# Mutating a nanobody against a Vibrio NTF2 family protein

The target was a nuclear transport factor 2 (NTF2) family protein from an unclassified Vibrio, possibly a single domain of it: MEIKRVMDLYSSLSSNNLDTLSEVYHEEINFIDPLHEIHGLESLELYFSGLYENVTSCQFEFLFTQQSDRSAFLTWVMHLKHPKLNRHRTIHVNGCTHLQFEGDKVIYHRDYFDAGQMLYRQLPVLGSVLRRIDARAVK

The starting binder was a nanobody (VHH): DVQLVESGGGVVQPGGSLRLSCVASGYTFSDLAFGWYRQAPGKEREKVAHIINSANTRYADSAKGRFTISRDESKNTVYLQMNSLRPEDTAAYYCRALYWDDNREYWGQGTLVTVSS

Predicted structure:
Amino acid sequence: MEIKRVMDLYSSLSSNNLDTLSEVYHEEINFIDPLHEIHGLESLELYFSGLYENVTSCQFEFLFTQQSDRSAFLTWVMHLKHPKLNRHRTIHVNGCTHLQFEGDKVIYHRDYFDAGQMLYRQLPVLGSVLRRIDARAVK
Amino acid sequence: DVQLVESGGGVVQPGGSLRLSCVASGYTFSDLAFGWYRQAPGKEREKVAHIINSANTRYADSAKGRFTISRDESKNTVYLQMNSLRPEDTAAYYCRALYWDDNREYWGQGTLVTVSS
């Protein structure tokens, strides 16, 4: 079942087993998140290598899933812990994912989540800038 | 810009071995994925192997079991160890670097491998 394979992949993914992406994703995958659009499986492997390089933990809590014909939709909470982000405290990111399949592989993957919640506030330099801006503004 | 310089090509008898090298510069080596490609006369260029990091490699069917791609972070160098060479492995071999963010591929000038008796 295609959607279960995707969820199982993200339960075990690390910088050391990126070759397992090829078991789930099509060679011509179009992978989109709020900040980047990645074309092709090799580029996706490299992108994930960077994302997972120093991650202490990254666990997905899948809330709602629905699969029809050649597409799927998932909602989730990502529980992320990274030594350089949020003073190593857990970051909770709510998101959803739209998938399309060709055969038994994902050929389209799009994540929707708040980039500020995940990235802008957590980046060493940019996060510092945003915190200063936030401090000057009424939230 | 990434710059790639290949070396190690040459003429070898069937059954022989060669080790290709690709020295990369102009970008942080650890942020790049690398591949080896080859093009025989009159044929389209084809992937031989690629490497993301030491734990993440992939090979074309024609290369499996005979070729090994590796990378040495301390030398900014990617290798292709080619064993049990056959006449059909004769081609120009190209190193390719990839960075996901700029969607551009960077290519070396190639090194010629000739396998003949």
């Amino acid at each position: 079942m295609e959607i279960k394979r995707v969820m199982d992949l993200y339960s075990s993914l690390s910088s050391n087993n990126l070759d397992t992406l090829s078991e789930v994703y099509h060679e011509e995958i179009n992978f989109i998140d709020p900040l980047h659009e990645i074309h092709g499986l090799e580029s996706l492997e490299l992108y994930f290598s960077g994302l997972y390089e120093n991650v202490t933990s990254c666990q997905f809590e899948f809330l709602f899933t629905q699969q029809s014909d050649r597409s799927a939709f998932l909602t989730w909470v990502m529980h992320l812990k990274h030594p350089k982000l949020n003073r190593h405290r857990t970051i909770h990111v709510n998101g959803c994912t739209h998938l399309q399949f060709e055969g038994d592989k994902v050929i389209y993957h799009r994540d929707y989540f708040d980039a500020g919640q995940m990235l802008y506030r957590q980046l060493p330099v940019l996060g510092s800038v945003l915190r200063r801006i936030d401090a000057r503004a009424v939230k | 810009d990434v710059q790639l310089v290949e070396s190690g090509g040459g003429v070898v008898q069937p059954g022989g071995s060669l080790r290709l090298s690709c020295v990369a510069s102009g970008y942080t080596f650890s942020d790049l994925a690398f591949g080896w490609y080859r093009q025989a006369p009159g044929k389209e260029r084809e992937k031989v192997a690629h490497i993301i990091n030491s734990a993440n490699t992939r090979y074309a069917d024609s290369a499996k079991g005979r070729f090994t791609i590796s990378r040495d972070e301390s030398k900014n160098t990617v290798y292709l160890q080619m064993n049990s060479l056959r006449p059909e492995d004769t081609a120009a071999y190209y190193c390719r670097a990839l960075y996901w963010d700029d969607n551009r591929e960077y290519w070396g000038q190639g090194t010629l491998v000739t396998v003949s008796s």

The site centred on the target's helical residues E42, S43, E45, L46, Y47 and S49. It also took in S15 through D19, the acidic E27 and a strand running from H36 to H39. At the start, the binder's K47, R58 and R96 formed salt bridges with the glutamates, W100 lay against the helix and strand, and N56 hydrogen-bonded to the target's backbone.

Residues are numbered sequentially along each chain, without an antibody numbering scheme. All structures and changes in binding were computed, and none was checked by experiment. Each trial was compared with the baseline, the best design up to that point.

## Trial 1: N103→D

N103→D, in the binder's CDR3, was predicted to be deleterious. The asparagine had grazed the target's H39, whereas aspartate kept no stable contact. A negative charge may have been unwelcome near the target's E37. N103 stayed.

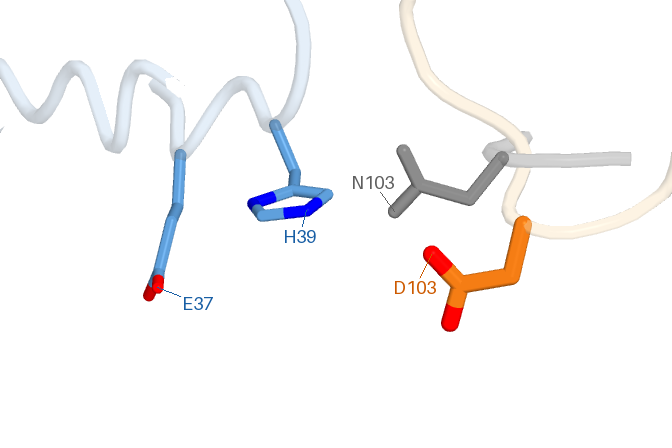
N103→D beside the target's E37 and H39, with the old side chain in gray, the new one in orange and target residues in blue. Dashes in these pictures mark polar contacts in a single prediction; a bond that most other predictions lack is treated as absent in the text.

## Trial 2: N103→S

With N103→S, computed binding went down. Serine also lost the light contact with the target's H39. Since it is uncharged, repulsion could not explain both results, and the reach of asparagine's amide may have mattered. The baseline was unchanged.

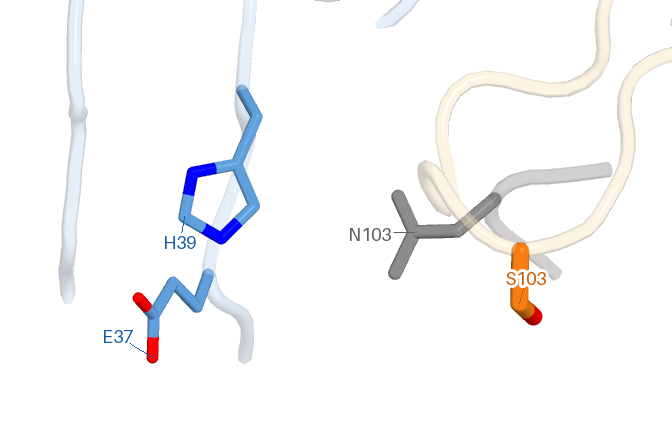
N103→S with the target's E37 and H39.

## Trial 3: D101→N

Predicted affinity fell with D101→N in CDR3. The aspartate had no lasting partner on the target, and asparagine only brushed the target's H36. These contacts did not explain the loss, and D101 was retained.

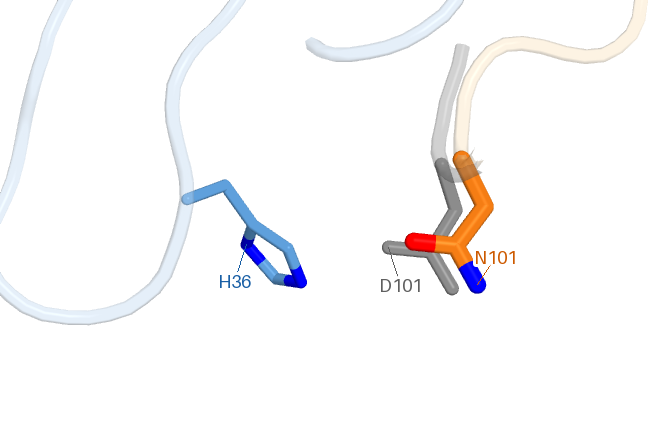
D101→N near the target's H36.

## Trial 4: F34→Y

F34→Y, in CDR1, was predicted to be beneficial. Both rings made only marginal contact with the target's E42, so the interface offered no clear reason why the added hydroxyl helped. Y34 entered the baseline.

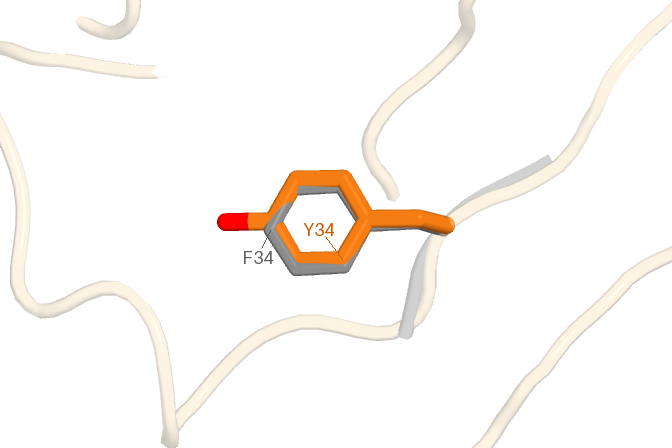
F34→Y, with no target residue close enough to be drawn.

## Trial 5: A33→G

A33→G, in CDR1, left computed binding about the same. Alanine's methyl group had rested against the target's E42 and L46, while glycine scarcely reached either. That packing apparently contributed little overall. The baseline kept A33.

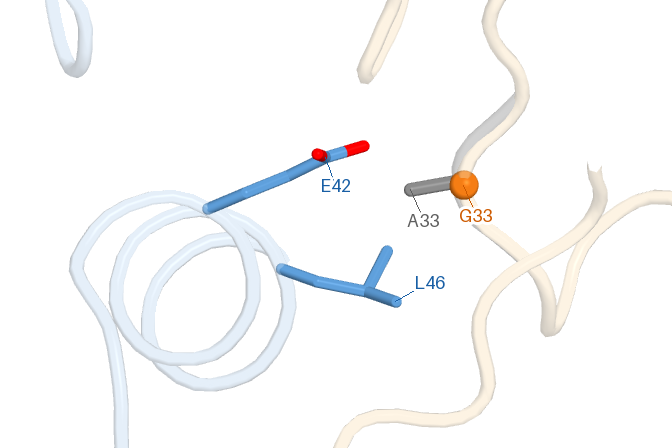
A33→G with the target's E42 and L46.

## Trial 6: N56→Y

Replacing N56 in CDR2 with tyrosine lowered predicted affinity. Asparagine had hydrogen-bonded to the backbone of the target's S15 and L18. Tyrosine kept the L18 bond and lay against L18 and D19, but lost the bond to S15. A compact amide, which can both donate and accept hydrogen bonds, probably suited this exposed backbone better than a ring. N56 remained.

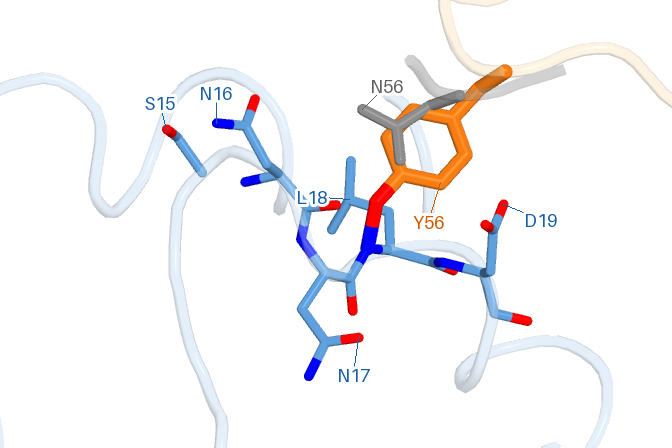
N56→Y beside the target's S15 through D19.

## Trial 7: A33→G and I52→V

When A33→G was combined with I52→V in CDR2, computed binding went up. G33 retained just a faint contact with the target's L46, and valine sat against the target's E45 and L46 as isoleucine had. The binder's N53 gained a hydrogen bond to the target's S49.

The smaller residues may have let the loops settle differently on the helix. Glycine alone had been neutral, which pointed to valine or to the combination, but valine was not tested alone. Both were carried forward.

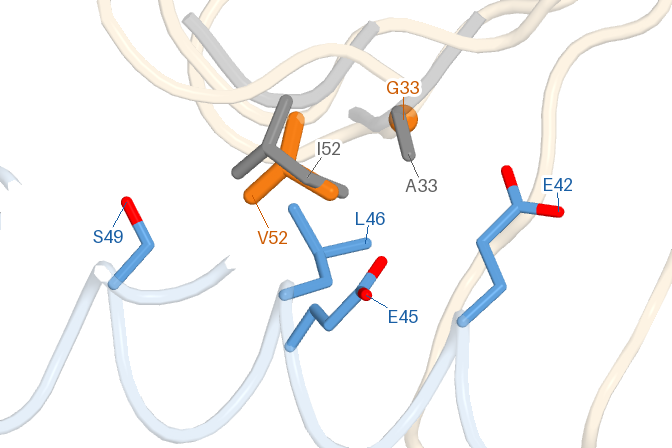
I52→V and A33→G with the target's E42, E45, L46 and S49.

## Trial 8: V52→N and W100→M

Together, V52→N and W100→M in CDR3 were predicted to be strongly deleterious. Valine had covered the target's E45 and L46, and tryptophan had spanned its H36, I38, S43, L46 and Y47. The mutant could not be placed on the target with confidence, so its contacts were unknown.

Making one nonpolar contact polar while replacing a broad ring with a thin chain plausibly undermined the hydrophobic centre of the interface. The two effects could not be separated, and both mutations were discarded.

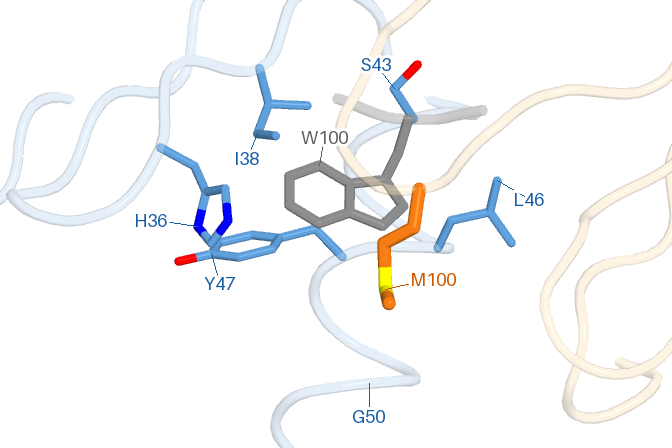
W100→M with the target's H36, I38, S43, L46, Y47 and G50.

## Trial 9: T57→A

Predicted affinity rose with T57→A in CDR2. Threonine had just reached the target's D19, and alanine made no persistent contact, so the contacts did not account for the gain. An effect on the neighbouring binder residues N56 and R58 was one possibility. A57 joined the baseline.

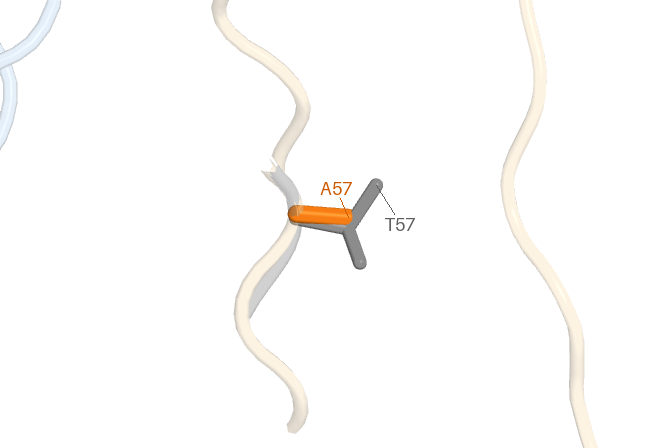
T57→A, with no target residue near enough to appear.

## Trial 10: D31→P

D31→P, in CDR1, sent computed binding sharply down. Aspartate had only skimmed the target's L46, whereas proline pressed against L46 and G50. Meanwhile, the binder's N53 lost its hydrogen bond to the target's S49. Proline restricts the backbone and may have forced the loop into a less suitable shape, despite the extra packing. D31 was kept.

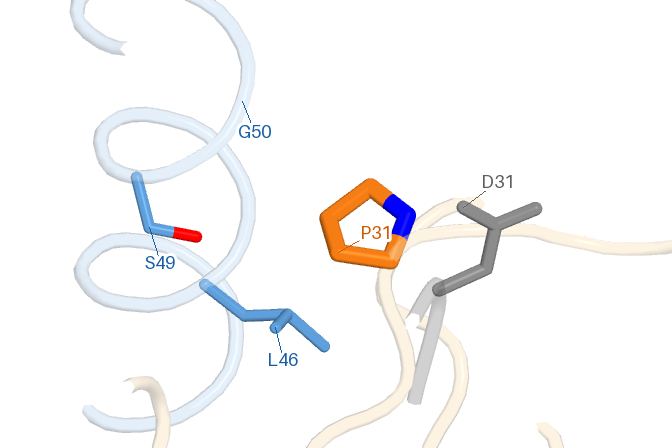
D31→P with the target's L46, S49 and G50.

## Trial 11: G33→I and N56→F

The pair G33→I and N56→F was predicted to be deleterious. Isoleucine lay against the target's E42 and L46, where glycine had made little contact. Phenylalanine leaned on the target's L18, D19 and E45, but asparagine's hydrogen bonds to the backbone of S15, L18 and D19 were gone.

Elsewhere, the binder's N53 lost a bond to the target's S15 backbone, R58 lost packing against the target's E45, and W100 drew away from the target's Y47. The added bulk seemed to disturb the wider fit. The result agreed with that of N56→Y, although neither mutation could be blamed individually. The baseline stood.

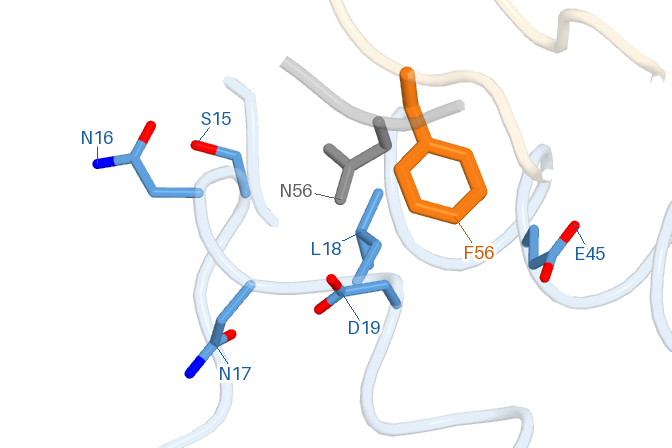
N56→F with the target's S15 through D19 and E45.

## Trial 12: R96→K and L98→I

Predicted affinity fell steeply with R96→K and L98→I, both in CDR3. Lysine preserved the salt bridge to the target's E42, and isoleucine contacted both E42 and L46, where leucine had contacted E42. However, the binder's N103 lost hydrogen bonds it had by then formed with the target's H39 backbone and S43.

These conservative changes kept charge and hydrophobicity but altered shape, which may have displaced the rest of CDR3. Their separate contributions were unknown, and neither was adopted.

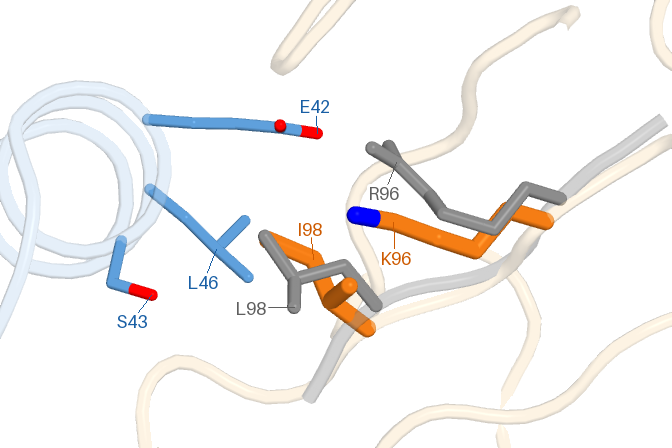
L98→I and R96→K with the target's E42, S43 and L46.

## Trial 13: L32→P and V52→I

L32→P in CDR1, together with V52→I, raised computed binding. Leucine had lightly touched the target's L46, and proline made no steady contact. The restored isoleucine lay against the target's L18, D19 and E45, whereas valine had faced E45 and L46.

The binder's N56 gained a hydrogen bond to the target's N16 backbone and packing against N17, while giving up its S15 bond and L18 packing. The binder's N53 lost its bond to the target's S49. CDR2 thus appeared to have shifted, perhaps helped by a stiffer CDR1, but neither mutation could be credited alone. Both entered the baseline.

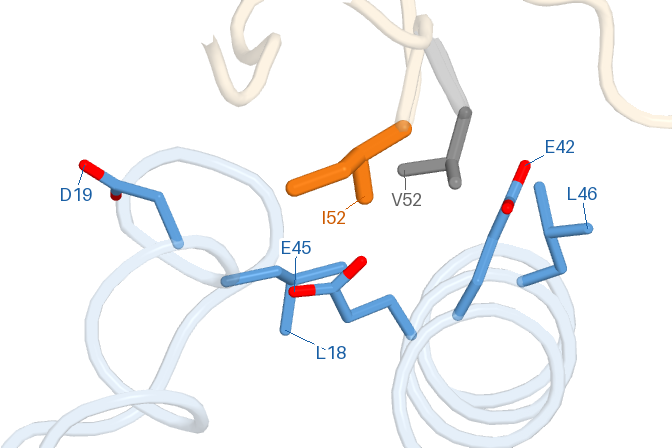
V52→I with the target's L18, D19, E42, E45 and L46.

## Trial 14: I52→R

I52→R was predicted to be highly deleterious. Arginine left isoleucine's place against the target's L18, D19 and E45, instead lying along L46 and S49 and hydrogen-bonding to the L46 backbone. It formed no salt bridge, despite the nearby acids.

The binder's N53 and N56 exchanged their bonds to the target's S15 and N16 backbone for bonds to S49. The long, charged side chain probably did not fit where the branched nonpolar ones had, and pushed CDR2 out of place. I52 stayed.

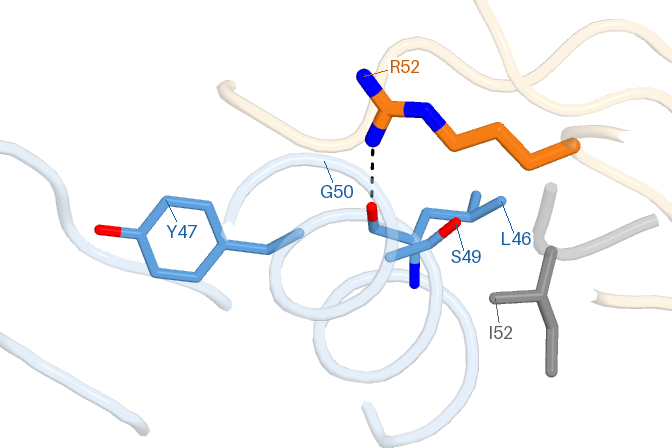
I52→R with the target's L46, Y47, S49 and G50, shown with the old binder laid onto the new pose.

## Trial 15: L98→R

Computed binding dropped markedly with L98→R. Leucine had rested on the target's E42 and L46. Arginine kept the E42 contact and hydrogen-bonded to S43, but lost L46 and made no salt bridge. The binder's I52 also moved from the target's L18 and D19 toward L46. A new hydrogen bond apparently could not make up for putting a charge in place of nonpolar packing. L98 was retained.

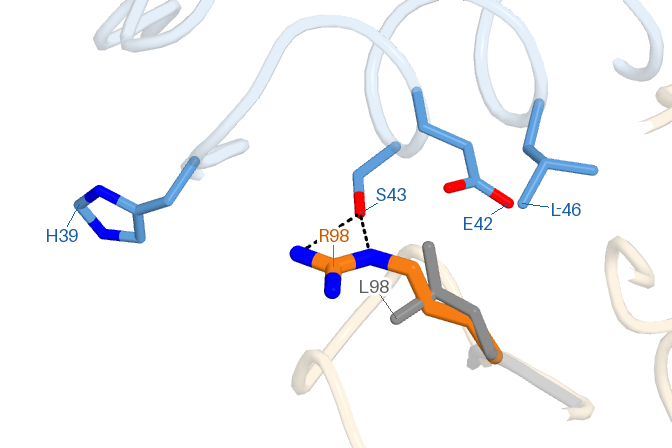
L98→R with the target's H39, E42, S43 and L46.

## Trial 16: G33→A

The reversion G33→A lowered predicted affinity. Alanine again contacted the target's E42 and L46, where glycine had only grazed L46. The binder's I52 slid from the target's L18 and D19 toward L46, and N53 lost its bond to the target's S15 backbone.

The same two residues had been about equivalent in trial 5. The mutations adopted since then may have left less room for a methyl group, showing how a preference can depend on its surroundings. G33 remained.

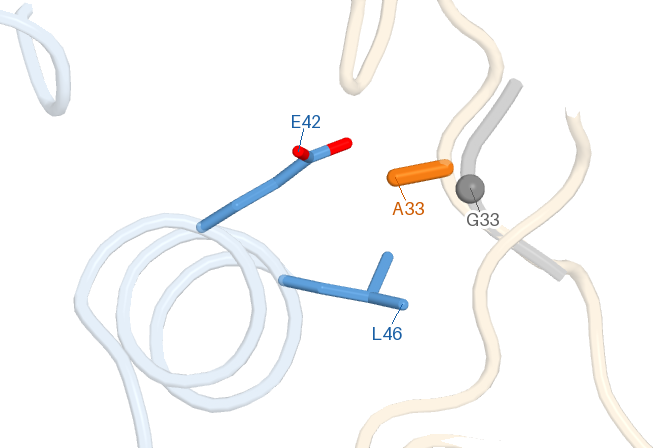
G33→A with the target's E42 and L46.

## Trial 17: H50→R

With H50→R in CDR2, predicted affinity fell a long way. Histidine had lain against the target's E42 and hydrogen-bonded to E45. Arginine formed a salt bridge with E42, but the E45 bond disappeared, as did the bridge from the binder's framework residue K47 to E42. The binder's I52 again left the target's L18 and D19. The new cation probably competed for a glutamate that K47 and R96 already served. H50 was kept.

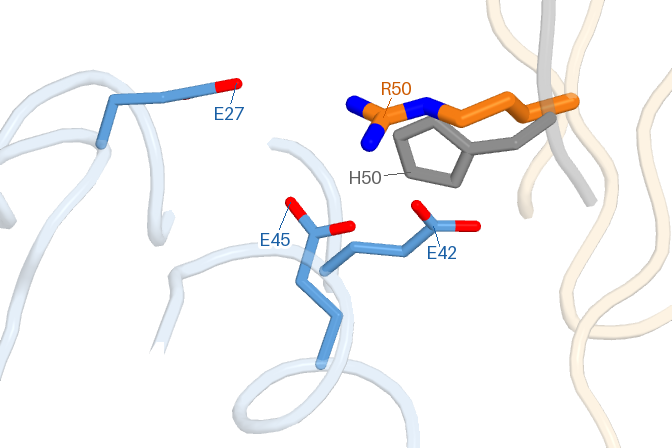
H50→R with the target's E27, E42 and E45.

## The final design

The best design was the baseline from trial 13: DVQLVESGGGVVQPGGSLRLSCVASGYTFSDPGYGWYRQAPGKEREKVAHIINSANARYADSAKGRFTISRDESKNTVYLQMNSLRPEDTAAYYCRALYWDDNREYWGQGTLVTVSS

It differed from the start by L32→P, A33→G, F34→Y and T57→A, with position 52 back at isoleucine. Its predicted affinity was far higher, and its interface was modelled with confidence. None of the four new residues was a main contact, which suggested that they acted by positioning their neighbours.

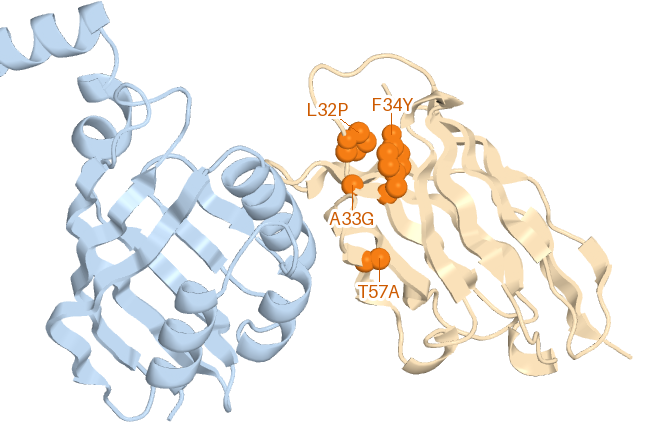
The final complex, with the target in pale blue, the binder in pale orange and the side chains that differ from the start as orange spheres.

## What this target wants from a binder

The predictions favored keeping the existing partners of the target's glutamates: the binder's K47 and R96 for E42, R58 for E27 and E45, and H50 as a hydrogen-bond partner for E45. Beside these, they favored nonpolar side chains of the right shape. The binder's W100 spanned the target's H36, I38, S43, L46 and Y47, L98 covered its E42 and L46, and isoleucine or valine at 52 lay against its E45. The case for W100 and R96 rested on their contacts and on paired mutations.

At the edges, the predictions favored asparagine. The binder's N53 and N56 bonded to the target's S15 to D19 stretch, and N103 to its H39 backbone and S43. The preferred supporting residues were Y34, A57 and, in the final context, P32 and G33.

The changes to avoid, as modelled, were arginine at binder positions 50, 52 or 98, an aromatic ring at 56, proline at 31, asparagine at 101, and aspartate or serine at 103. An added contact or opposite charge tended to lower computed binding when it displaced interactions already in place.